The surface this nanobody covers is a stretch of beta sheet, with its adjoining loops, on a thioesterase domain-containing protein from Betaproteobacteria. It offers a mixture of hydrophobic patches and charged side chains. All structures here are computational predictions, and every outcome is computed from the modelled interface rather than measured.

The target sequence: MSGKPSKRALAQLLGRSRFMRAYGFQLVSADDDSCTISMPFRRALERPGGTVNGPALMAAADCAMWMAIKRHIGIEHDAVTAELNTAFLNAARRETVYCTARILKLGKRMIYGTAECHDRRGKLFTHHSVTYARI

The starting nanobody: QVQLQESGGGLVQAGGSLRLSCAASGSPISSYFVTWYRQAPGKQREWVATMDLEGTGYYASSVEGRFTLSRDNAKNTVYLQMNSLKPEDTAVYYCNLFDPLKTYWGQGTQVTVSS

Modelled complex:
């Protein structure tokens, strides 16, 4: 509610992270319980055969969930990934990937949510379940 | 702005079938990813199935081959056909719609599968 970081503040946080900039993550949208980021195609993210590698898709899901969490608990509070499970459903070929994450349970110590990587036209690449631990 | 109404839950014998409905108003349901989640007592809410914008269904391994998604654009409704039901399918089933900007939830519908 009041005091939640703005989309601009979240985008600035995302842009300060050297690790996140290596993937080119950009914040697309943020609301109370969910965030969407984009990951542009980069040759460094390509596996043989012209598709985005699985670890990059997992990184996008983790980042999207991290943004959703920061939106909810504030930039000054921290949480770290405890578990990330991935279903690989379709290949993402040389294209921008979008990842939409949402919080399903916000506990005192543990935060649980899901994320999906997809394209702009609505093709689904992955489904993830993600657990974070507050610290 | 978008409102969701789930229906079709109930009590059924193991091996039976149910069809859940997620009816949307306020916007075309075909503009969203449509996901079914379920939550059994004492368990975390888990993914069941997702329909993408083109109408293709994707399923969690625990339900693949038994559950089928379909969409009726004229009724603005997505269906989850659940066949060969097992007691472990007992849960509250939730419909979720999302796009990159917005997420909407239904109220849930109870499915109970007796042995």
């Amino acid at each position: 509610m009041s005091g939640k970081p703005s989309k601009r503040a979240l985008a600035q946080l995302l842009g300060r992270s050297r690790f996140m900039r290596a993937y080119g993550f950009q914040l697309v949208s943020a609301d109370d319980d969910s965030c969407t980021i984009s990951m542009p195609f980069r040759r460094a993210l390509e596996r043989p055969g012209g598709t985005v590698n699985g670890p990059a898709l997992m990184a996008a899901a983790d980042c999207a969930m991290w943004m959703a969490i920061k939106r909810h608990i504030g930039i000054e509070h921290d949480a770290v990934t405890a578990e990330l499970n991935t279903a690989f459903l379709n290949a993402a070929r040389r294209e921008t990937v979008y990842c939409t994450a949402r919080i399903l349970k916000l506990g005192k110590r543990m935060i649980y949510g899901t994320a999906e990587c997809h394209d702009r036209r609505g093709k689904l690449f992955t489904h993830h379940s993600v657990t974070y631990a507050r610290i | 702005q978008v409102q969701l109404q789930e229906s079709g839950g109930g009590l059924v014998q193991a091996g039976g079938s149910l069809r859940l409905s997620c009816a949307a108003s306020g916007s075309p349901i075909s503009s969203y990813f449509v996901t079914w989640y379920r939550q059994a007592p004492g368990k975390q809410r888990e993914w069941v199935a997702t329909m993408d914008l083109e109408g293709t269904g994707y399923y969690a391994s625990s339900v693949e081959g038994r559950f089928t998604l379909s969409r009726d654009n004229a009724k603005n409704t997505v269906y989850l056909q659940m066949n060969s039901l097992k007691p472990e399918d007992t849960a509250v089933y939730y419909c979720n719609l999302f796009d990159p900007l917005k997420t909407y939830w239904g109220q849930g519908t109870q499915v109970t599968v007796s042995s």

Numbering runs sequentially along each chain, without an antibody numbering scheme. Each mutant is made from the best design so far, the incumbent, and compared with it.

Does methionine in place of the binder's Phe33 raise, lower or preserve predicted binding? It lowers it sharply. Phe33, in CDR1, rests against the target's His118, Gly122 and Leu124, whereas the mutant cannot be placed on the target with confidence. Methionine is also hydrophobic, but a flexible chain is probably a poor substitute for a flat ring here. The starting design remains the incumbent.

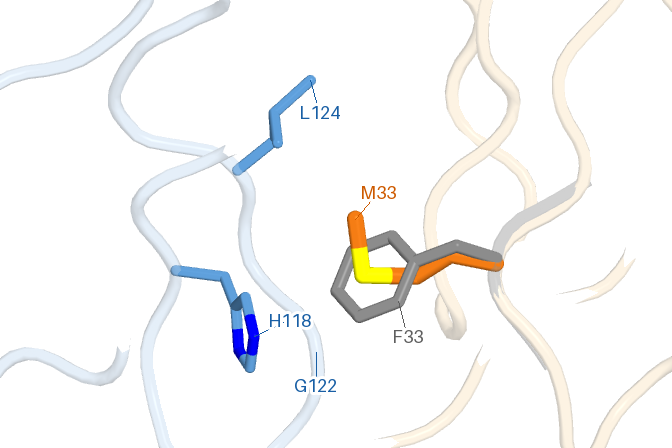
Methionine in place of Phe33, laid onto the incumbent's pose near target His118, Gly122 and Leu124, with the old side chain gray, the new one orange and target residues blue. Only one of the repeated predictions is pictured each time, with dashes for its possible hydrogen bonds; the description keeps to bonds found in a majority of the models.

With serine in place of Asp52, is the binder likely to gain or lose affinity? It is predicted to gain. In CDR2, Asp52 only grazes the target's Gly122, Lys123 and Leu124. Serine grazes Gly122 alone, and the binder's Phe98 loses its packing against target Arg102. Added contact cannot explain the gain, but a small, neutral residue may sit more easily beside this loop. Ser52 is carried forward.

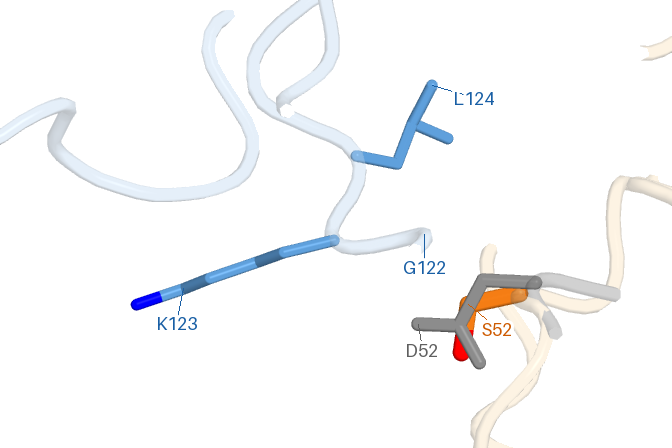
Serine in place of Asp52, with target Gly122, Lys123 and Leu124.

Does asparagine in place of the binder's Pro100 reduce predicted binding? Yes, greatly. This CDR3 position keeps its backbone hydrogen bonds to the target's Ser29 and Thr36 but loses proline's packing against His118. Elsewhere, the binder's Phe98 and Thr103 gain contact with target Arg102, while its Phe33 parts from target Lys123. Those gains evidently do not compensate, perhaps because proline's ring also holds CDR3 in shape. Proline stays.

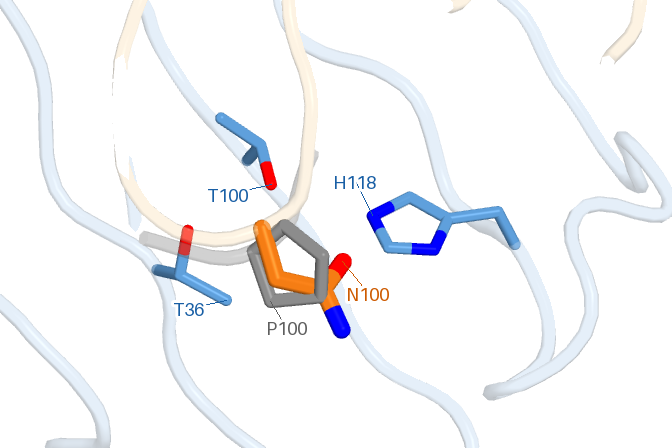
Asparagine in place of Pro100, with target Thr36, Thr100 and His118.

Does tryptophan in place of the binder's Phe33 do anything to predicted binding at all? Yes, it weakens it severely. In the incumbent, the phenyl ring lies against the target's His118, Gly122, Lys123 and Leu124. Tryptophan yields no dependable model of the complex. Aromatic character alone seems insufficient, and the double ring may be too large for the space. Phe33 is retained.

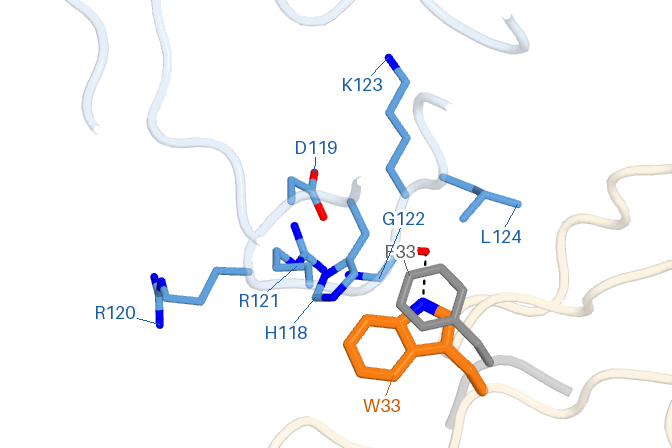
Tryptophan in place of Phe33, with the target segment from His118 to Leu124.

Does leucine in place of the binder's Phe98 give better predicted affinity than the incumbent has? No, far poorer. From CDR3, Phe98 presses on the target's Thr100 and Glu116, both in the sheet. With leucine, the binder's position becomes uncertain. Leucine preserves hydrophobicity, so the ring's reach and broad face may be what matters. The incumbent stands.

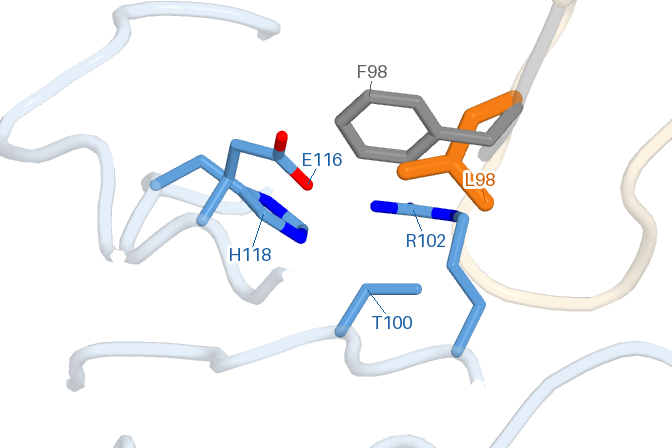
Leucine in place of Phe98, laid onto the incumbent's pose near target Thr100, Arg102, Glu116 and His118.

Tighter or looser predicted binding with glutamate in place of the binder's Leu101? Tighter. This CDR3 leucine only brushes the target's Ser29, Asp31 and Ser34. Glutamate brushes the same residues and Val28, while the binder's Tyr37 loses a hydrogen bond to target Arg102. These contacts do not account for the improvement, though a polar side chain may suit a spot where leucine is hardly buried. Glu101 joins Ser52 in the incumbent.

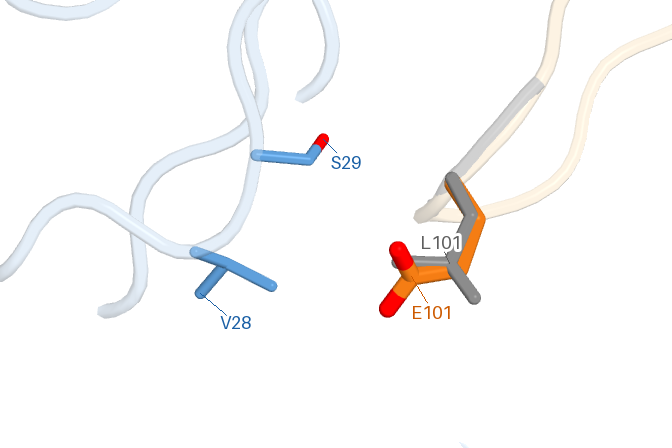
Glutamate in place of Leu101, with target Val28 and Ser29.

Is lysine in place of the binder's Thr50 predicted to raise, lower or preserve binding? It raises it. Thr50, in CDR2, packs against the target's Leu124. Lysine keeps that contact and reaches farther, lying against Glu116 and Gly122, with a salt bridge to the former and a hydrogen bond to the backbone of the latter. A long chain ending in a positive charge plausibly suits this mix of nonpolar surface and oxygen atoms.

The pose also shifts. The binder's Phe33 trades target Lys123 and Leu124 for Arg121, its Trp47 gains target Leu124, and its Ser52 settles against target Gly122. Its Tyr37 loses a hydrogen bond to target Thr114. The salt bridge may therefore be only part of the benefit. Lys50 is carried forward with Ser52 and Glu101.

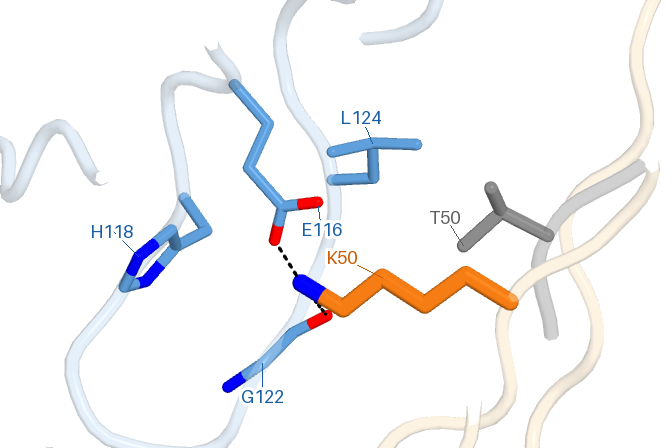
Lysine in place of Thr50, with target Glu116, His118, Gly122 and Leu124.

Is tryptophan in place of the binder's Glu54 likely to win or cost affinity? It is predicted to cost a great deal. Glu54, in CDR2, lies along the target's Arg121 and forms a salt bridge with it. The mutant finds no reliable pose. Tryptophan can stack on arginine, but it cannot supply the opposite charge, which is probably important here. Glutamate stays.

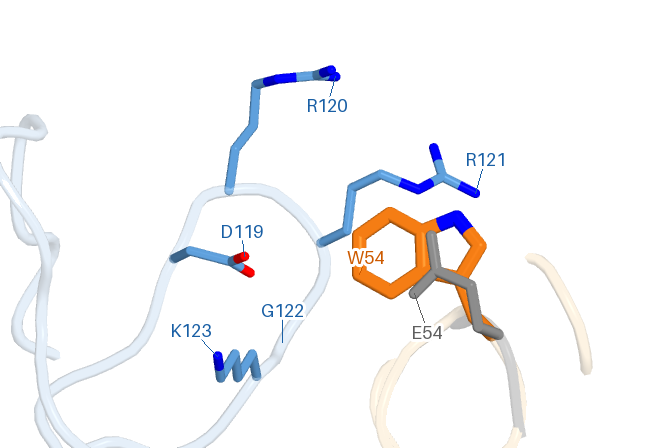
Tryptophan in place of Glu54, laid onto the incumbent's pose near target Asp119 to Lys123.

Does glutamate in place of the binder's Leu53 reduce predicted binding? Yes, by a wide margin. This CDR2 leucine packs against the target's Arg121, and their backbones share a hydrogen bond. With glutamate, the complex is no longer modelled confidently. A nearby arginine does not guarantee that an acid will help: this position seems to need leucine's nonpolar fit. The replacement is dropped.

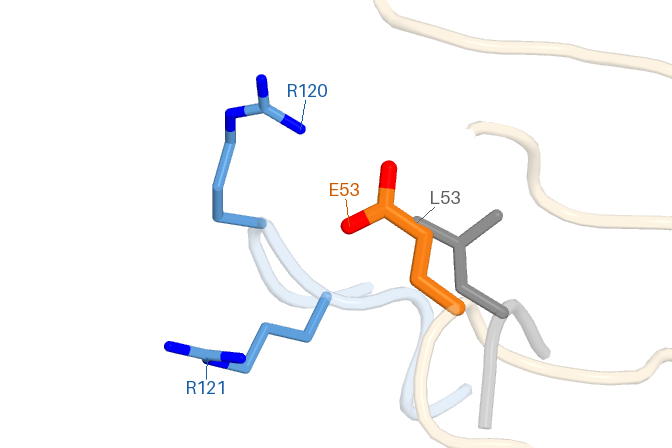
Glutamate in place of Leu53, with target Arg120 and Arg121.

On the present incumbent, does tryptophan in place of Phe33 do anything to predicted binding? Yes, it again weakens it severely. The binder's Phe33 now sits against the target's His118, Arg121 and Gly122, yet tryptophan still leaves the pose unresolved. The shift that came with Lys50 has apparently not made the site more welcoming to a larger ring. Phe33 remains.

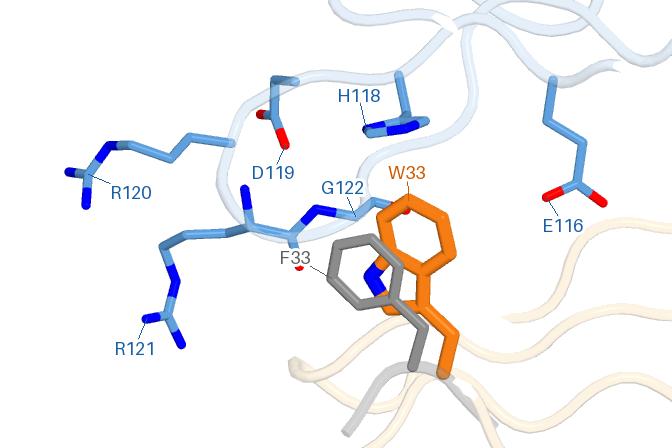
Tryptophan in place of Phe33, with target Glu116 and His118 to Gly122.

Does glutamate in place of the binder's Tyr58 improve on the incumbent's predicted affinity? No, it falls far below it. Tyr58, in CDR2, covers the target's Lys123 and Leu124, while the mutant has no trustworthy placement. Glutamate could in principle pair with the lysine, but it gives up a broad ring that probably shields these residues' nonpolar parts. Tyrosine is kept.

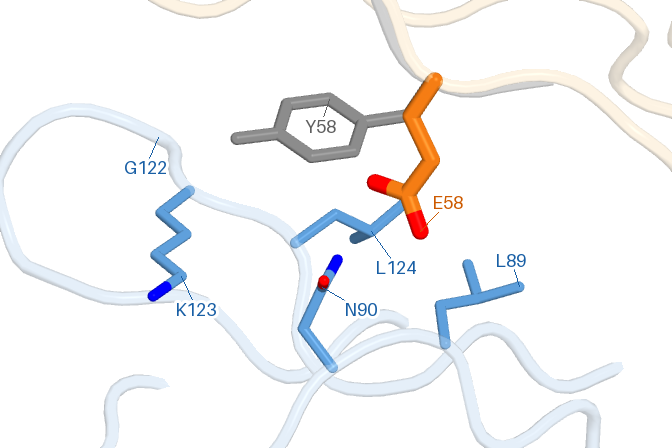
Glutamate in place of Tyr58, laid onto the incumbent's pose near target Leu89, Asn90, Gly122, Lys123 and Leu124.

Tighter or looser in the model with arginine in place of the binder's Phe98? Much looser. The ring now packs against the target's Thr100, and with arginine no convincing complex emerges. Arginine has length but lacks the nonpolar ring, and its charge may be unwelcome near target Arg102. Along with leucine, this suggests that neither reach nor hydrophobicity alone is enough. The incumbent is unchanged.

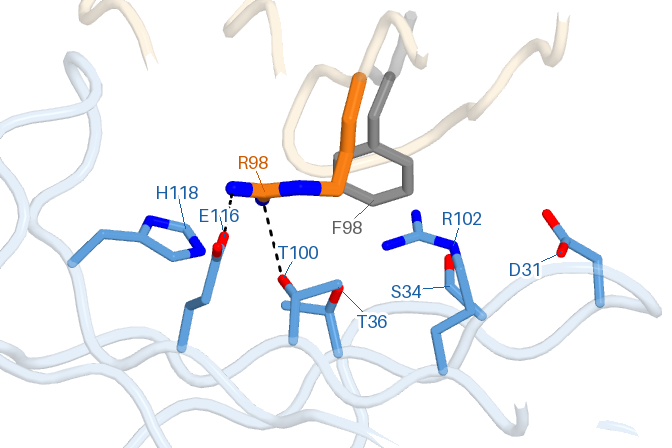
Arginine in place of Phe98, with target residues including Thr100, Arg102 and Glu116.

Does aspartate in place of the binder's Thr103 raise, lower or preserve predicted binding? It lowers it steeply. Thr103, in CDR3, hydrogen-bonds to the target's Asp31 and Arg102, and its backbone also bonds to Asp31. The mutant's pose is in doubt. A hydroxyl can both donate and accept hydrogen bonds, whereas aspartate normally only accepts and may repel target Asp31. Threonine stays.

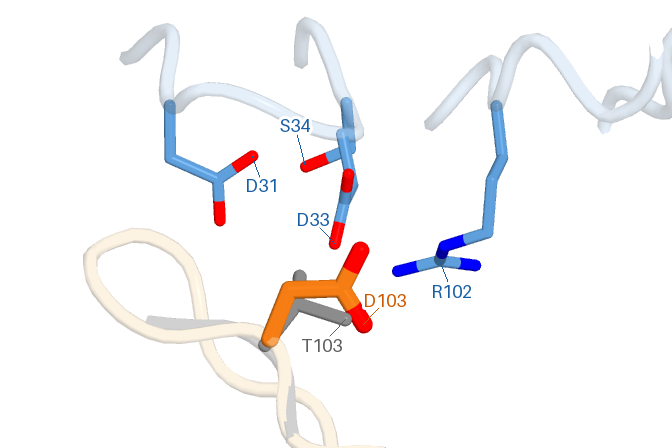
Aspartate in place of Thr103, laid onto the incumbent's pose near target Asp31, Asp33, Ser34 and Arg102.

With glutamate in place of Thr103, is the binder likely to gain or lose affinity? A heavy loss is predicted. Threonine's hydrogen bonds to the target's Asp31 and Arg102 again give way to an uncertain pose. Extra length does not rescue the acid, which suggests that the trouble is negative charge or the missing hydroxyl. This replacement is also set aside.

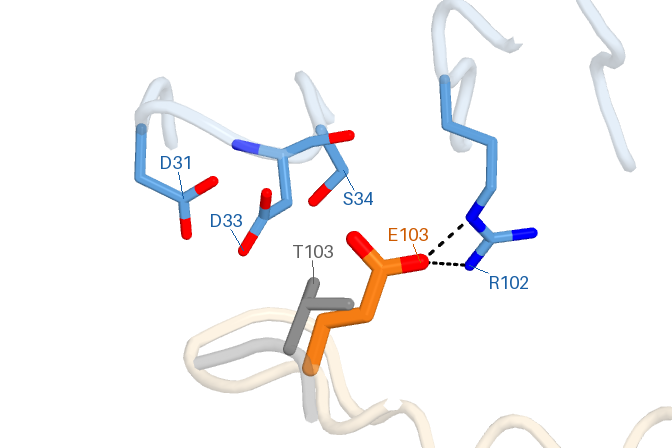
Glutamate in place of Thr103, with target Asp31, Asp33, Ser34 and Arg102.

Does tyrosine in place of the binder's Leu53 reduce predicted binding? Yes, drastically. Leucine supplies packing and a backbone hydrogen bond to the target's Arg121, but the tyrosine mutant cannot be positioned reliably. Since both an acid and a large polar ring fare badly, a compact hydrophobic side chain seems the best fit. Leu53 remains.

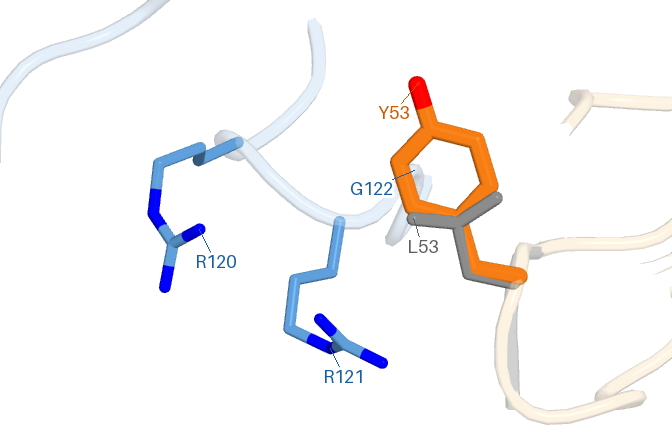
Tyrosine in place of Leu53, laid onto the incumbent's pose near target Arg120, Arg121 and Gly122.

Does arginine in place of the binder's Phe33 make any difference to predicted binding? Yes, it weakens it greatly. The ring's contacts with the target's His118, Arg121 and Gly122 are exchanged for a pose that cannot be trusted. Repulsion from Arg121 may contribute, but uncharged methionine and tryptophan also fare poorly, pointing to phenylalanine's particular size and shape. The incumbent holds.

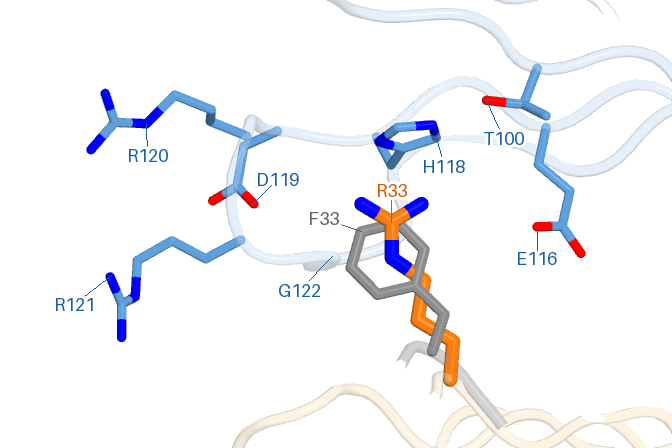
Arginine in place of Phe33, with target Thr100, Glu116 and His118 to Gly122.

Does lysine in place of the binder's Ser52 give better predicted affinity than the incumbent has? No, much poorer. Serine nestles against the target's Gly122, and lysine leaves the model without a settled arrangement. Serine outperforms both aspartate and lysine, so this close approach to the loop probably favors a small, uncharged residue. Ser52 is kept.

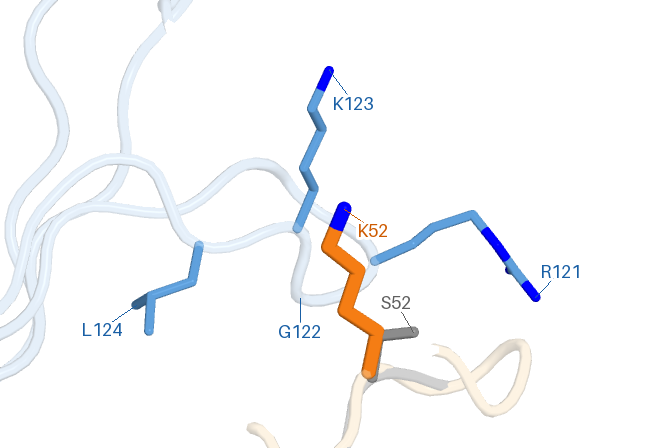
Lysine in place of Ser52, with target Arg121 to Leu124.

Tighter or looser predicted binding with valine in place of the binder's Phe98? Far looser. Valine gives up the packing against the target's Thr100 and only skims Arg102. The binder's Tyr37 gains packing on target Arg102 and Thr114, plus a hydrogen bond to Thr114, but its Lys50 loses target Leu124 and its Trp105 loses target Arg102. Valine seems too short to do the ring's job, and Phe98 stays.

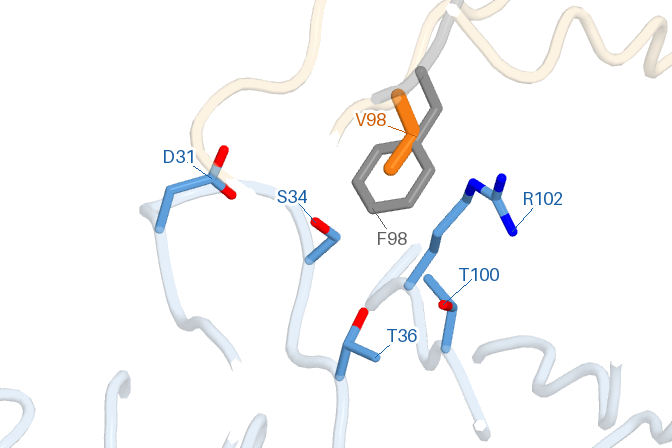
Valine in place of Phe98, with target Asp31, Ser34, Thr36, Thr100 and Arg102.

The best design overall carries lysine in place of Thr50, serine in place of Asp52 and glutamate in place of Leu101. It is predicted to bind far better than the starting nanobody, and its interface is modelled with confidence.

The final sequence: QVQLQESGGGLVQAGGSLRLSCAASGSPISSYFVTWYRQAPGKQREWVAKMSLEGTGYYASSVEGRFTLSRDNAKNTVYLQMNSLKPEDTAVYYCNLFDPEKTYWGQGTQVTVSS

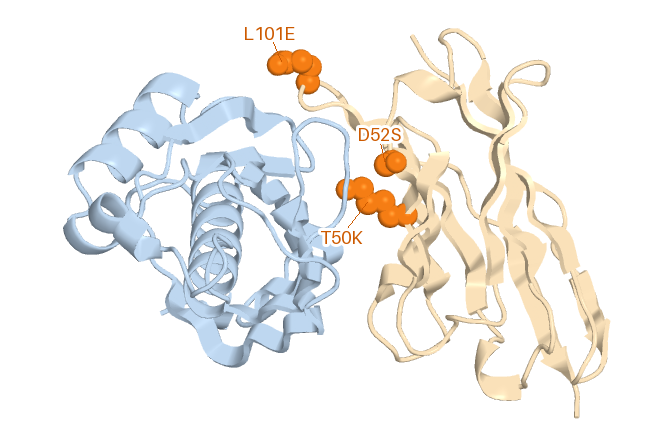
The final complex, with the target pale blue, the binder pale orange and the side chains that differ from the start as orange spheres.

On this target, the predictions favor a CDR2 that closely fits the segment from Arg121 to Leu124. That means the binder's Lys50 reaching target Glu116 and the Gly122 backbone, a small Ser52 against target Gly122, and a hydrophobic Leu53 and acidic Glu54 on target Arg121. They also favor three binder rings: Phe33 against target His118 and the adjoining loop, Tyr58 over target Lys123 and Leu124, and Phe98 on target Thr100.

In CDR3, they favor a rigid Pro100, glutamate over leucine at the lightly engaged position 101, and the hydroxyl of Thr103 between target Asp31 and Arg102. The framework's Tyr37, Gln44, Arg45, Trp47 and Trp105 extend the interface over target Leu89, Arg102, Leu104, Tyr112, Leu124 and His127, although no mutant tests them.

The predictions discourage resizing or removing the binder's rings at 33, 58 and 98, putting charge at 52, 53 or 103, adding a large ring at 53, and giving up the proline at 100 or the acid at 54. An opposite charge nearby on the target is not reason enough for a replacement: the favored lysine at 50 adds a salt bridge while keeping the packing already there.